The target is a STAS/SEC14 domain-containing protein from Chloroflexota. The site takes in a helix near its C-terminus, the neighboring strand and loops, and part of another helix, and the binder is a nanobody (VHH). All structures and outcomes here come from model predictions, not experiments.

Target sequence: MPVTLELIENGRVLSVTFIDPWAMSDALSLFPELERIYNAAERPIHALIDARQSKLPSSGALRARESPAFKHPMSGHMAVVGAASVVRAVAETVFRLARFQRVTFFDTYEEGLAFLRTLLAQEAEASADSQATMNS

Starting nanobody: QVQLQESGGGLVQAGGSLRLSCAASGSISRNYVITWYRQAPGKQREWVATMARPDKKHYASSVEGRFTLSRDNAKNTVYLQMNSLKPEDTAVYYCNLIRRWDMYWGQGTQVTVSS

The two are predicted to dock like this:
Amino acid sequence: MPVTLELIENGRVLSVTFIDPWAMSDALSLFPELERIYNAAERPIHALIDARQSKLPSSGALRARESPAFKHPMSGHMAVVGAASVVRAVAETVFRLARFQRVTFFDTYEEGLAFLRTLLAQEAEASADSQATMNS
Amino acid sequence: QVQLQESGGGLVQAGGSLRLSCAASGSISRNYVITWYRQAPGKQREWVATMARPDKKHYASSVEGRFTLSRDNAKNTVYLQMNSLKPEDTAVYYCNLIRRWDMYWGQGTQVTVSS
Repeated sequence: MPVTLELIENGRVLSVTFIDPWAMSDALSLFPELERIYNAAERPIHALIDARQSKLPSSGALRARESPAFKHPMSGHMAVVGAASVVRAVAETVFRLARFQRVTFFDTYEEGLAFLRTLLAQEAEASADSQATMNS
Repeated sequence: QVQLQESGGGLVQAGGSLRLSCAASGSISRNYVITWYRQAPGKQREWVATMARPDKKHYASSVEGRFTLSRDNAKNTVYLQMNSLKPEDTAVYYCNLIRRWDMYWGQGTQVTVSS
């Protein structure tokens, strides 16, 4: 499978891995599953886009702008890791057309995952603080 | 509801140091993530560093060992200490505050490193 989806971090991060060769139809085929995952979410679900093995731009990339990862209210922050220059340039065009600004590009997988884990840790502390305030 | 203001940029020679500040005002809880980004003319925006708490800091490999994050909670200010500056560090530096869904951006501060 050239484009795969996995939930990691106890269901709080959507990990999507792109491995050349892949076609836009492979990515689009994930949209129904993305929609189901987001619809069931009670808190934002972040995305980790693993582009380390994706060096070829895909024809029809603008069709990705309809992704639930950009449009759904439960979509959180997106970390894109290891994107080649040409792939990043195409992705940034898609993000701009989708009006999606919650994205950061990282050189390594470890940097991207650590960034998302930092967001998750902050969210957990905020929830714990709210619970403690209400227990008085 | 949160406003961010960067300061501390300027012109410095290679090998020099600058300290950037990101001052937050408005309704702030203590639970937020501060991220620094930078963007040079004609280039894509680049992640620089992220801090949630003093013990939860991460740096881009291009700046690790040279840049240090710190915060002063009494002033609601986060600092980016930049040492051993290189011409490649020339950019507008932006701070960004993330709190759940909300993202807040400062206006940016210019850093120029001459050879």

Numbering is sequential along each chain, with no antibody scheme. Each mutation is made on the running best, initially the starting nanobody, and is kept only where stated.

## Mutant 1: R30→T

For binding to the target, R30→T is predicted to be neutral. Neither side chain makes a lasting contact from this CDR1 position, which probably explains the indifference.

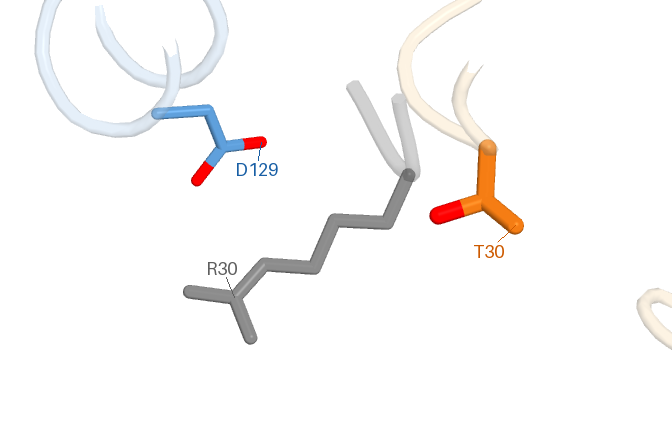
R30→T near target D129, with the old side chain gray, the new one orange and the target blue. The close-ups each come from a single predicted structure, whose polar contacts are dashed; the text counts only contacts that most of the models share.

## Mutant 2: R100→T

In CDR3, R100→T is predicted to be detrimental to binding. Arginine has no steady partner, whereas threonine touches target P44 and hydrogen-bonds to E123. Elsewhere, binder R30 gains a backbone bond to target Q122, and binder N31 loses its bond to target D129. These mixed changes don't clearly explain the result.

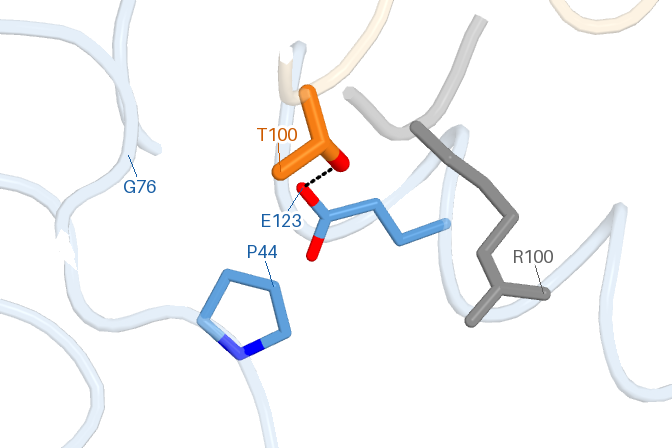
R100→T with target P44, G76 and E123.

## Mutant 3: M103→T

Following M103→T, the modelled complex shows severely impaired binding. This CDR3 methionine lies against target H77 and R102, which threonine seems too short to reach. Binder V33 and I98 also lose contacts with the target helix.

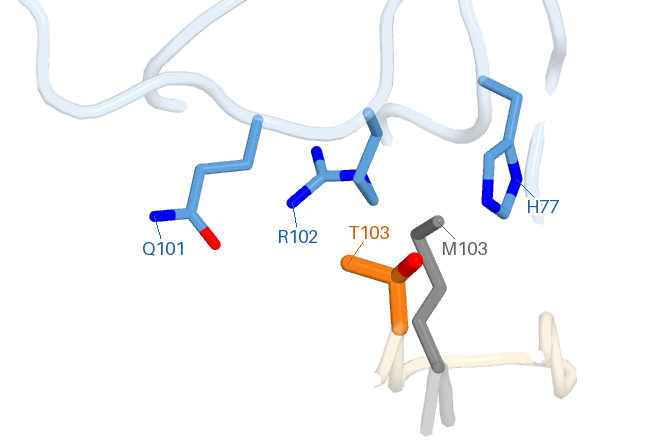
M103→T with target H77, Q101 and R102.

## Mutant 4: N31→F

Relative to the running best, N31→F is expected to bind about the same. The CDR1 asparagine touches target A126 and hydrogen-bonds to D129. Phenylalanine spreads along target Q122, E125, A126 and D129, with a backbone bond to Q122, perhaps just offsetting the lost polar interaction.

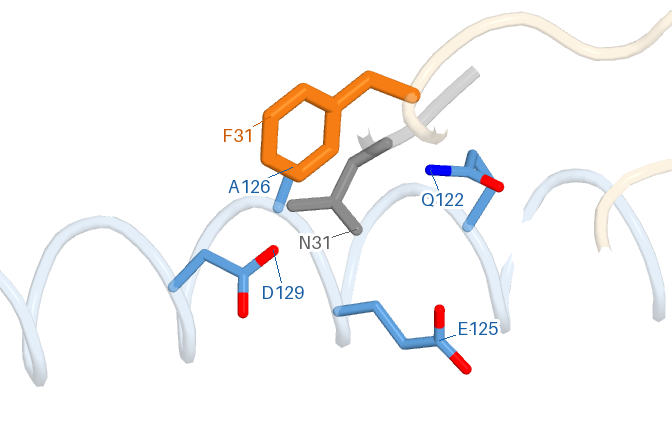
N31→F with target Q122, E125, A126 and D129.

## Mutant 5: R53→N

Applied to the running best, R53→N favors predicted binding and is kept. In CDR2, a salt bridge to target E125 becomes a hydrogen bond, and binder K56 gains contact with target A121. A compact polar residue may sit more comfortably beside this helix than a long, flexible arginine.

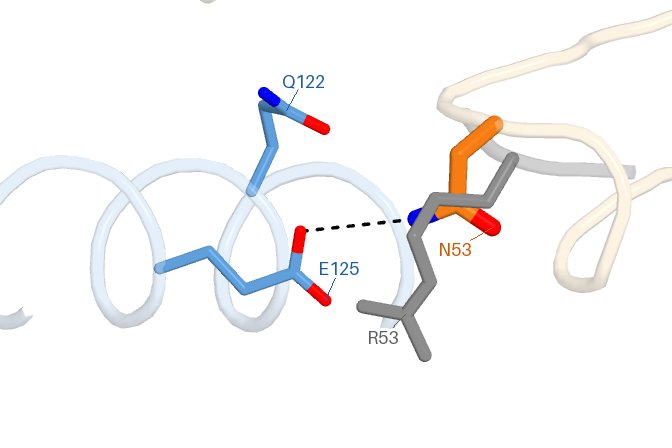
R53→N with target Q122 and E125.

## Mutant 6: T50→K

For predicted binding, T50→K is strongly detrimental. The CDR2 threonine rests against target F115 and T118, but with lysine the nanobody cannot be placed reliably. A long, charged side chain probably fits poorly against that aromatic ring.

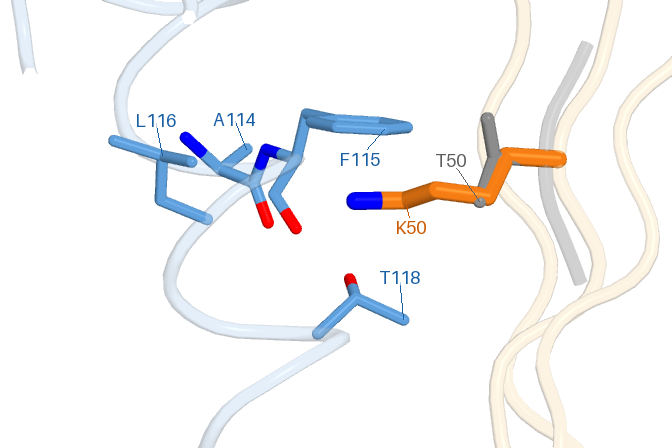
T50→K overlaid on the earlier pose, with target A114, F115 and T118.

## Mutant 7: I98→R

In this binder, I98→R is predicted to be very damaging to binding. The CDR3 isoleucine covers hydrophobic target residues F115 and L119. Arginine instead hydrogen-bonds to target H77 and approaches the positively charged R102. Lost nonpolar contact and repulsion could both contribute.

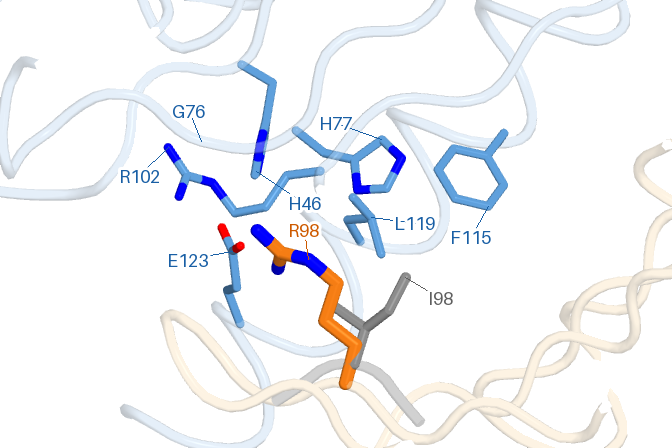
I98→R with target H77, R102, F115 and L119.

## Mutant 8: A52→G

Following A52→G, the complex shows improved computed binding, so glycine joins N53 in the running best. The CDR2 alanine leans on target Q122, while glycine only grazes T118 and Q122, and binder K56 leaves target A121. The contacts don't explain the gain, though extra backbone freedom might.

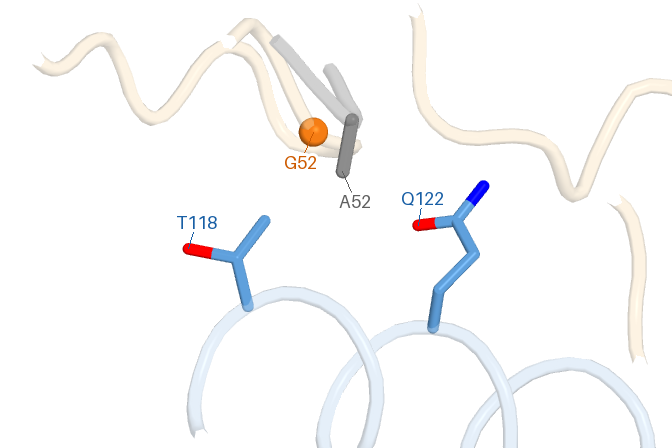
A52→G with target T118 and Q122.

## Mutant 9: V33→K

Compared with the running best, V33→K is expected to bind far worse. This CDR1 valine nestles among target T118, L119 and Q122, and the lysine mutant has no dependable binding geometry. The likely problem is burying a charge in a largely nonpolar contact.

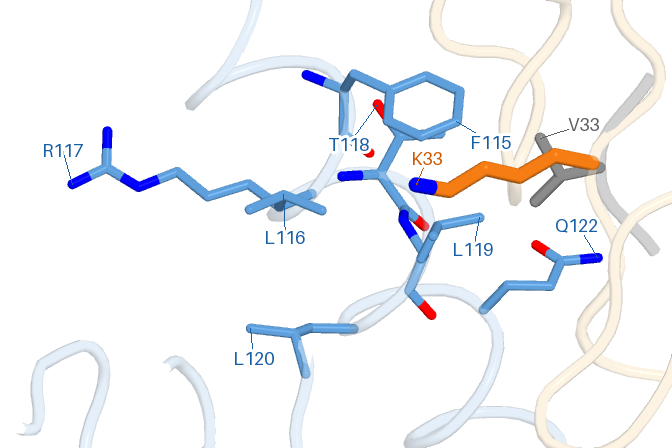
V33→K overlaid on the earlier pose, with target T118, L119 and Q122.

## Mutant 10: N53→D

On the running best, N53→D is modelled as binding-neutral. The backbone bond to target Q122 survives, while the hydrogen bond to target E125 gives way to two neighboring negative charges. Since arginine's salt bridge is also dispensable, pairing with E125 seems to matter little here.

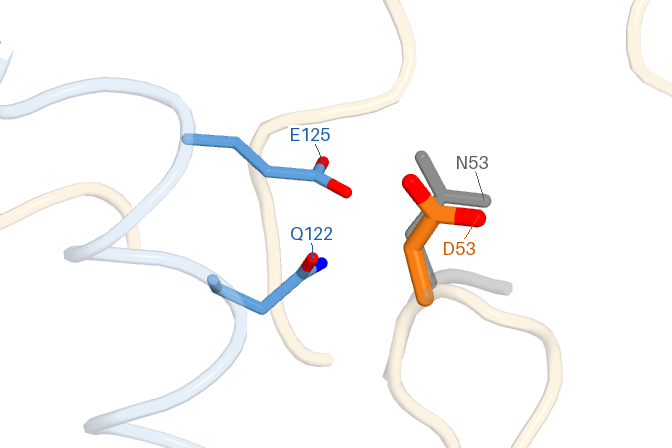
N53→D with target Q122 and E125.

## Mutant 11: T35→I

For binding to the target, T35→I is computed to be detrimental. Threonine, at the end of CDR1, only brushes target F115, while isoleucine presses against it. That looks attractive, but there may be too little room for a larger side chain.

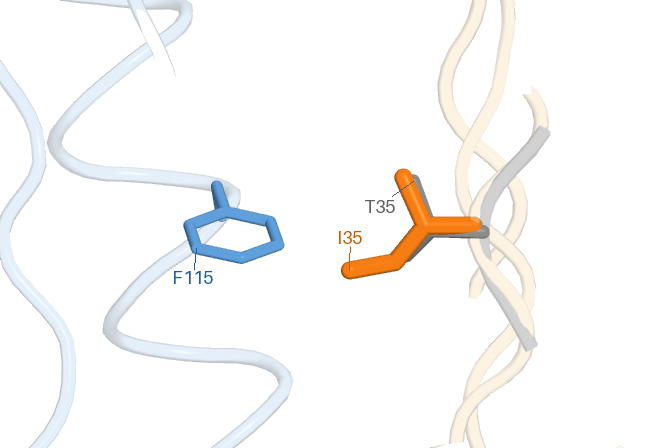
T35→I with target F115.

## Mutant 12: H58→R

Applied to CDR2, H58→R is predicted to weaken binding. Both residues touch target A114, but only histidine hydrogen-bonds to target T118. Its compact ring probably positions a polar atom in a way arginine cannot match.

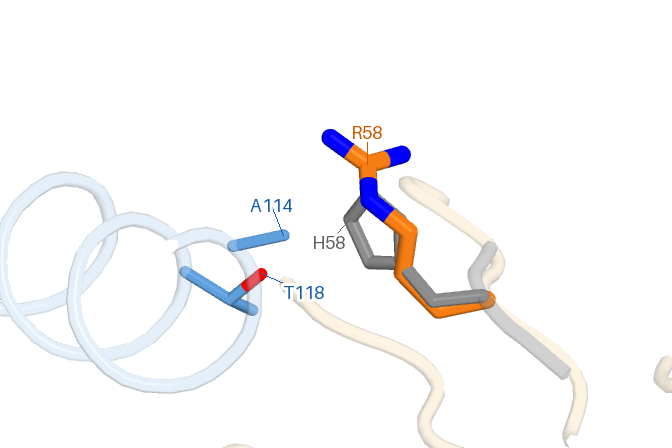
H58→R with target A114 and T118.

## Mutant 13: I98→V

After I98→V, the modelled complex shows impaired binding. Valine retains target L119 and adds H77, while binder R100 and W101 gain contacts with target loops. Nothing there explains the decline, although valine, one carbon smaller, may fill the space less well.

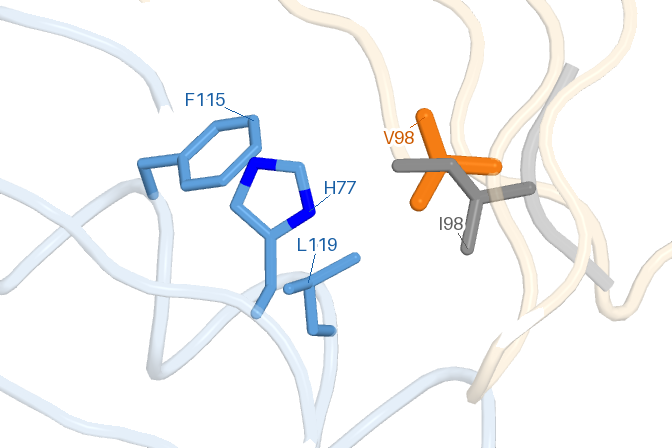
I98→V with target H77, F115 and L119.

## Mutant 14: W101→L

Relative to the running best, W101→L is expected to bind better, and it is carried forward. The CDR3 tryptophan lies against target R43 and P44. Leucine keeps P44 and reaches target G76 and R102, while binder R100 gains a backbone hydrogen bond to target H77. The smaller side chain may let CDR3 settle closer to these loops.

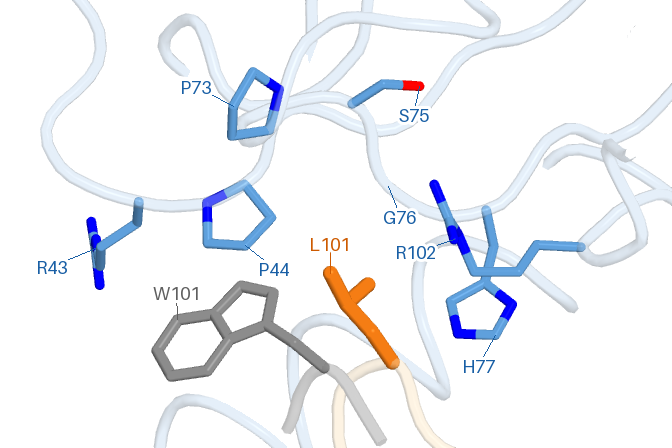
W101→L with target R43, P44, G76, H77 and R102.

## Mutant 15: T35→K

Applied to the running best, T35→K strongly disfavors predicted binding. Threonine sits at the edge of target F115, and with lysine no convincing complex emerges. Since isoleucine also hurts, crowding is plausible, with buried charge as an added cost.

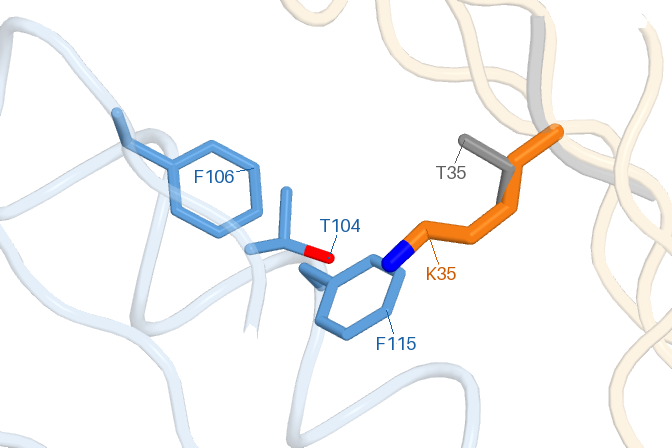
T35→K overlaid on the earlier pose, with target T104, F106 and F115.

## Mutant 16: M103→F

For modelled binding, M103→F is detrimental. Phenylalanine keeps methionine's contact with target R102 but trades H77 for Q101. It costs less than threonine does, suggesting that nonpolar reach helps and that a flexible chain fits better than a rigid ring.

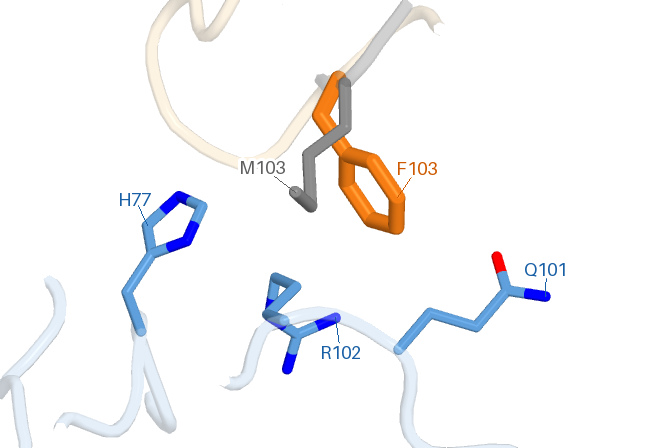
M103→F with target H77, Q101 and R102.

## Mutant 17: V33→M

In this nanobody, V33→M is predicted to be neutral for binding. Methionine retains target T118 and L119 and exchanges Q122 for F115, while binder I98 loses its contact with L119. Given the lysine result, this position seems to accept extra length if it is nonpolar.

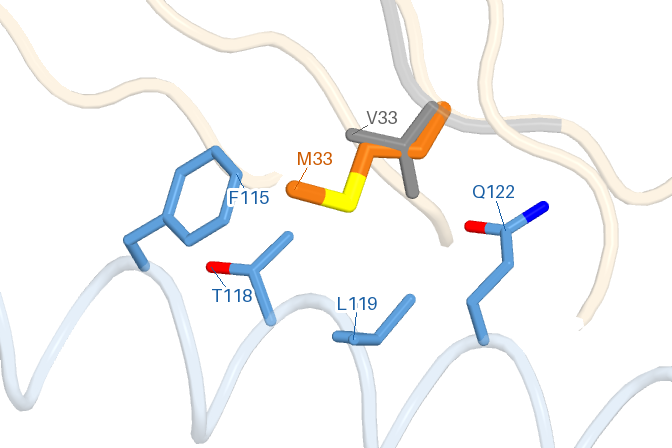
V33→M with target F115, T118, L119 and Q122.

## Mutant 18: T35→R

Following T35→R, computed binding is greatly impaired. Threonine's light touch on target F115 gives way to a complex too uncertain to interpret. As with lysine, bulk and charge probably both work against it.

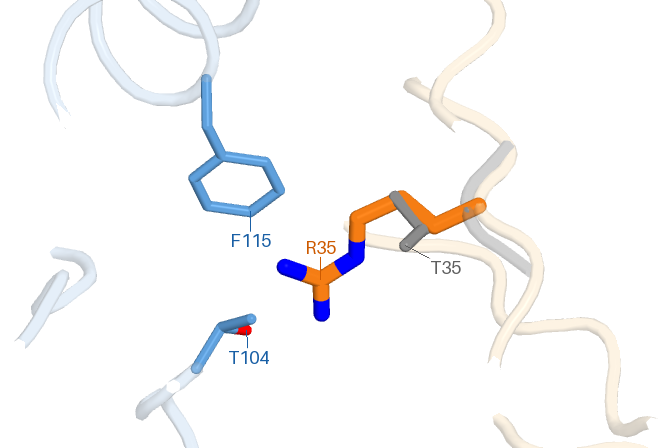
T35→R overlaid on the earlier pose, with target T104 and F115.

## The overall best

The best design combines A52→G, R53→N and W101→L. It is predicted to bind far better than the starting nanobody, with a confidently modelled interface.

Final sequence: QVQLQESGGGLVQAGGSLRLSCAASGSISRNYVITWYRQAPGKQREWVATMGNPDKKHYASSVEGRFTLSRDNAKNTVYLQMNSLKPEDTAVYYCNLIRRLDMYWGQGTQVTVSS

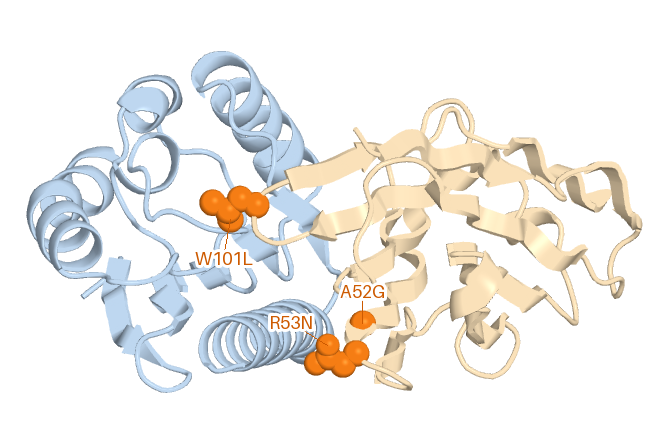
The final complex, with the target pale blue, the binder pale orange and side chains that differ from the start as orange spheres.

## What this target wants

The predictions favor an uncharged, closely fitting surface over target F115, T118 and L119. On the binder, that means valine or methionine at 33, isoleucine at 98, small threonines at 35 and 50, and histidine at 58 to hydrogen-bond with target T118.

Against the target loops bearing P44, G76, H77 and R102, they favor nonaromatic hydrophobic side chains: leucine at binder 101 and methionine at 103. Near target Q122 and E125, they prefer glycine at binder 52 and a short polar residue, asparagine or aspartate, at 53. Binder positions 30 and 31 tolerate the substitutions tried.

The binder's framework residues Y37, Q44, R45, W47 and S61 complete the interface around target R88, T104, F106 and E111, though their preferences are untested.

Above all, the predictions argue against long, positively charged side chains at binder 33, 35, 50 and 98, and against a short polar one at 103. Milder penalties come with extra nonpolar bulk at 35, arginine at 58, valine at 98, threonine at 100 and phenylalanine at 103.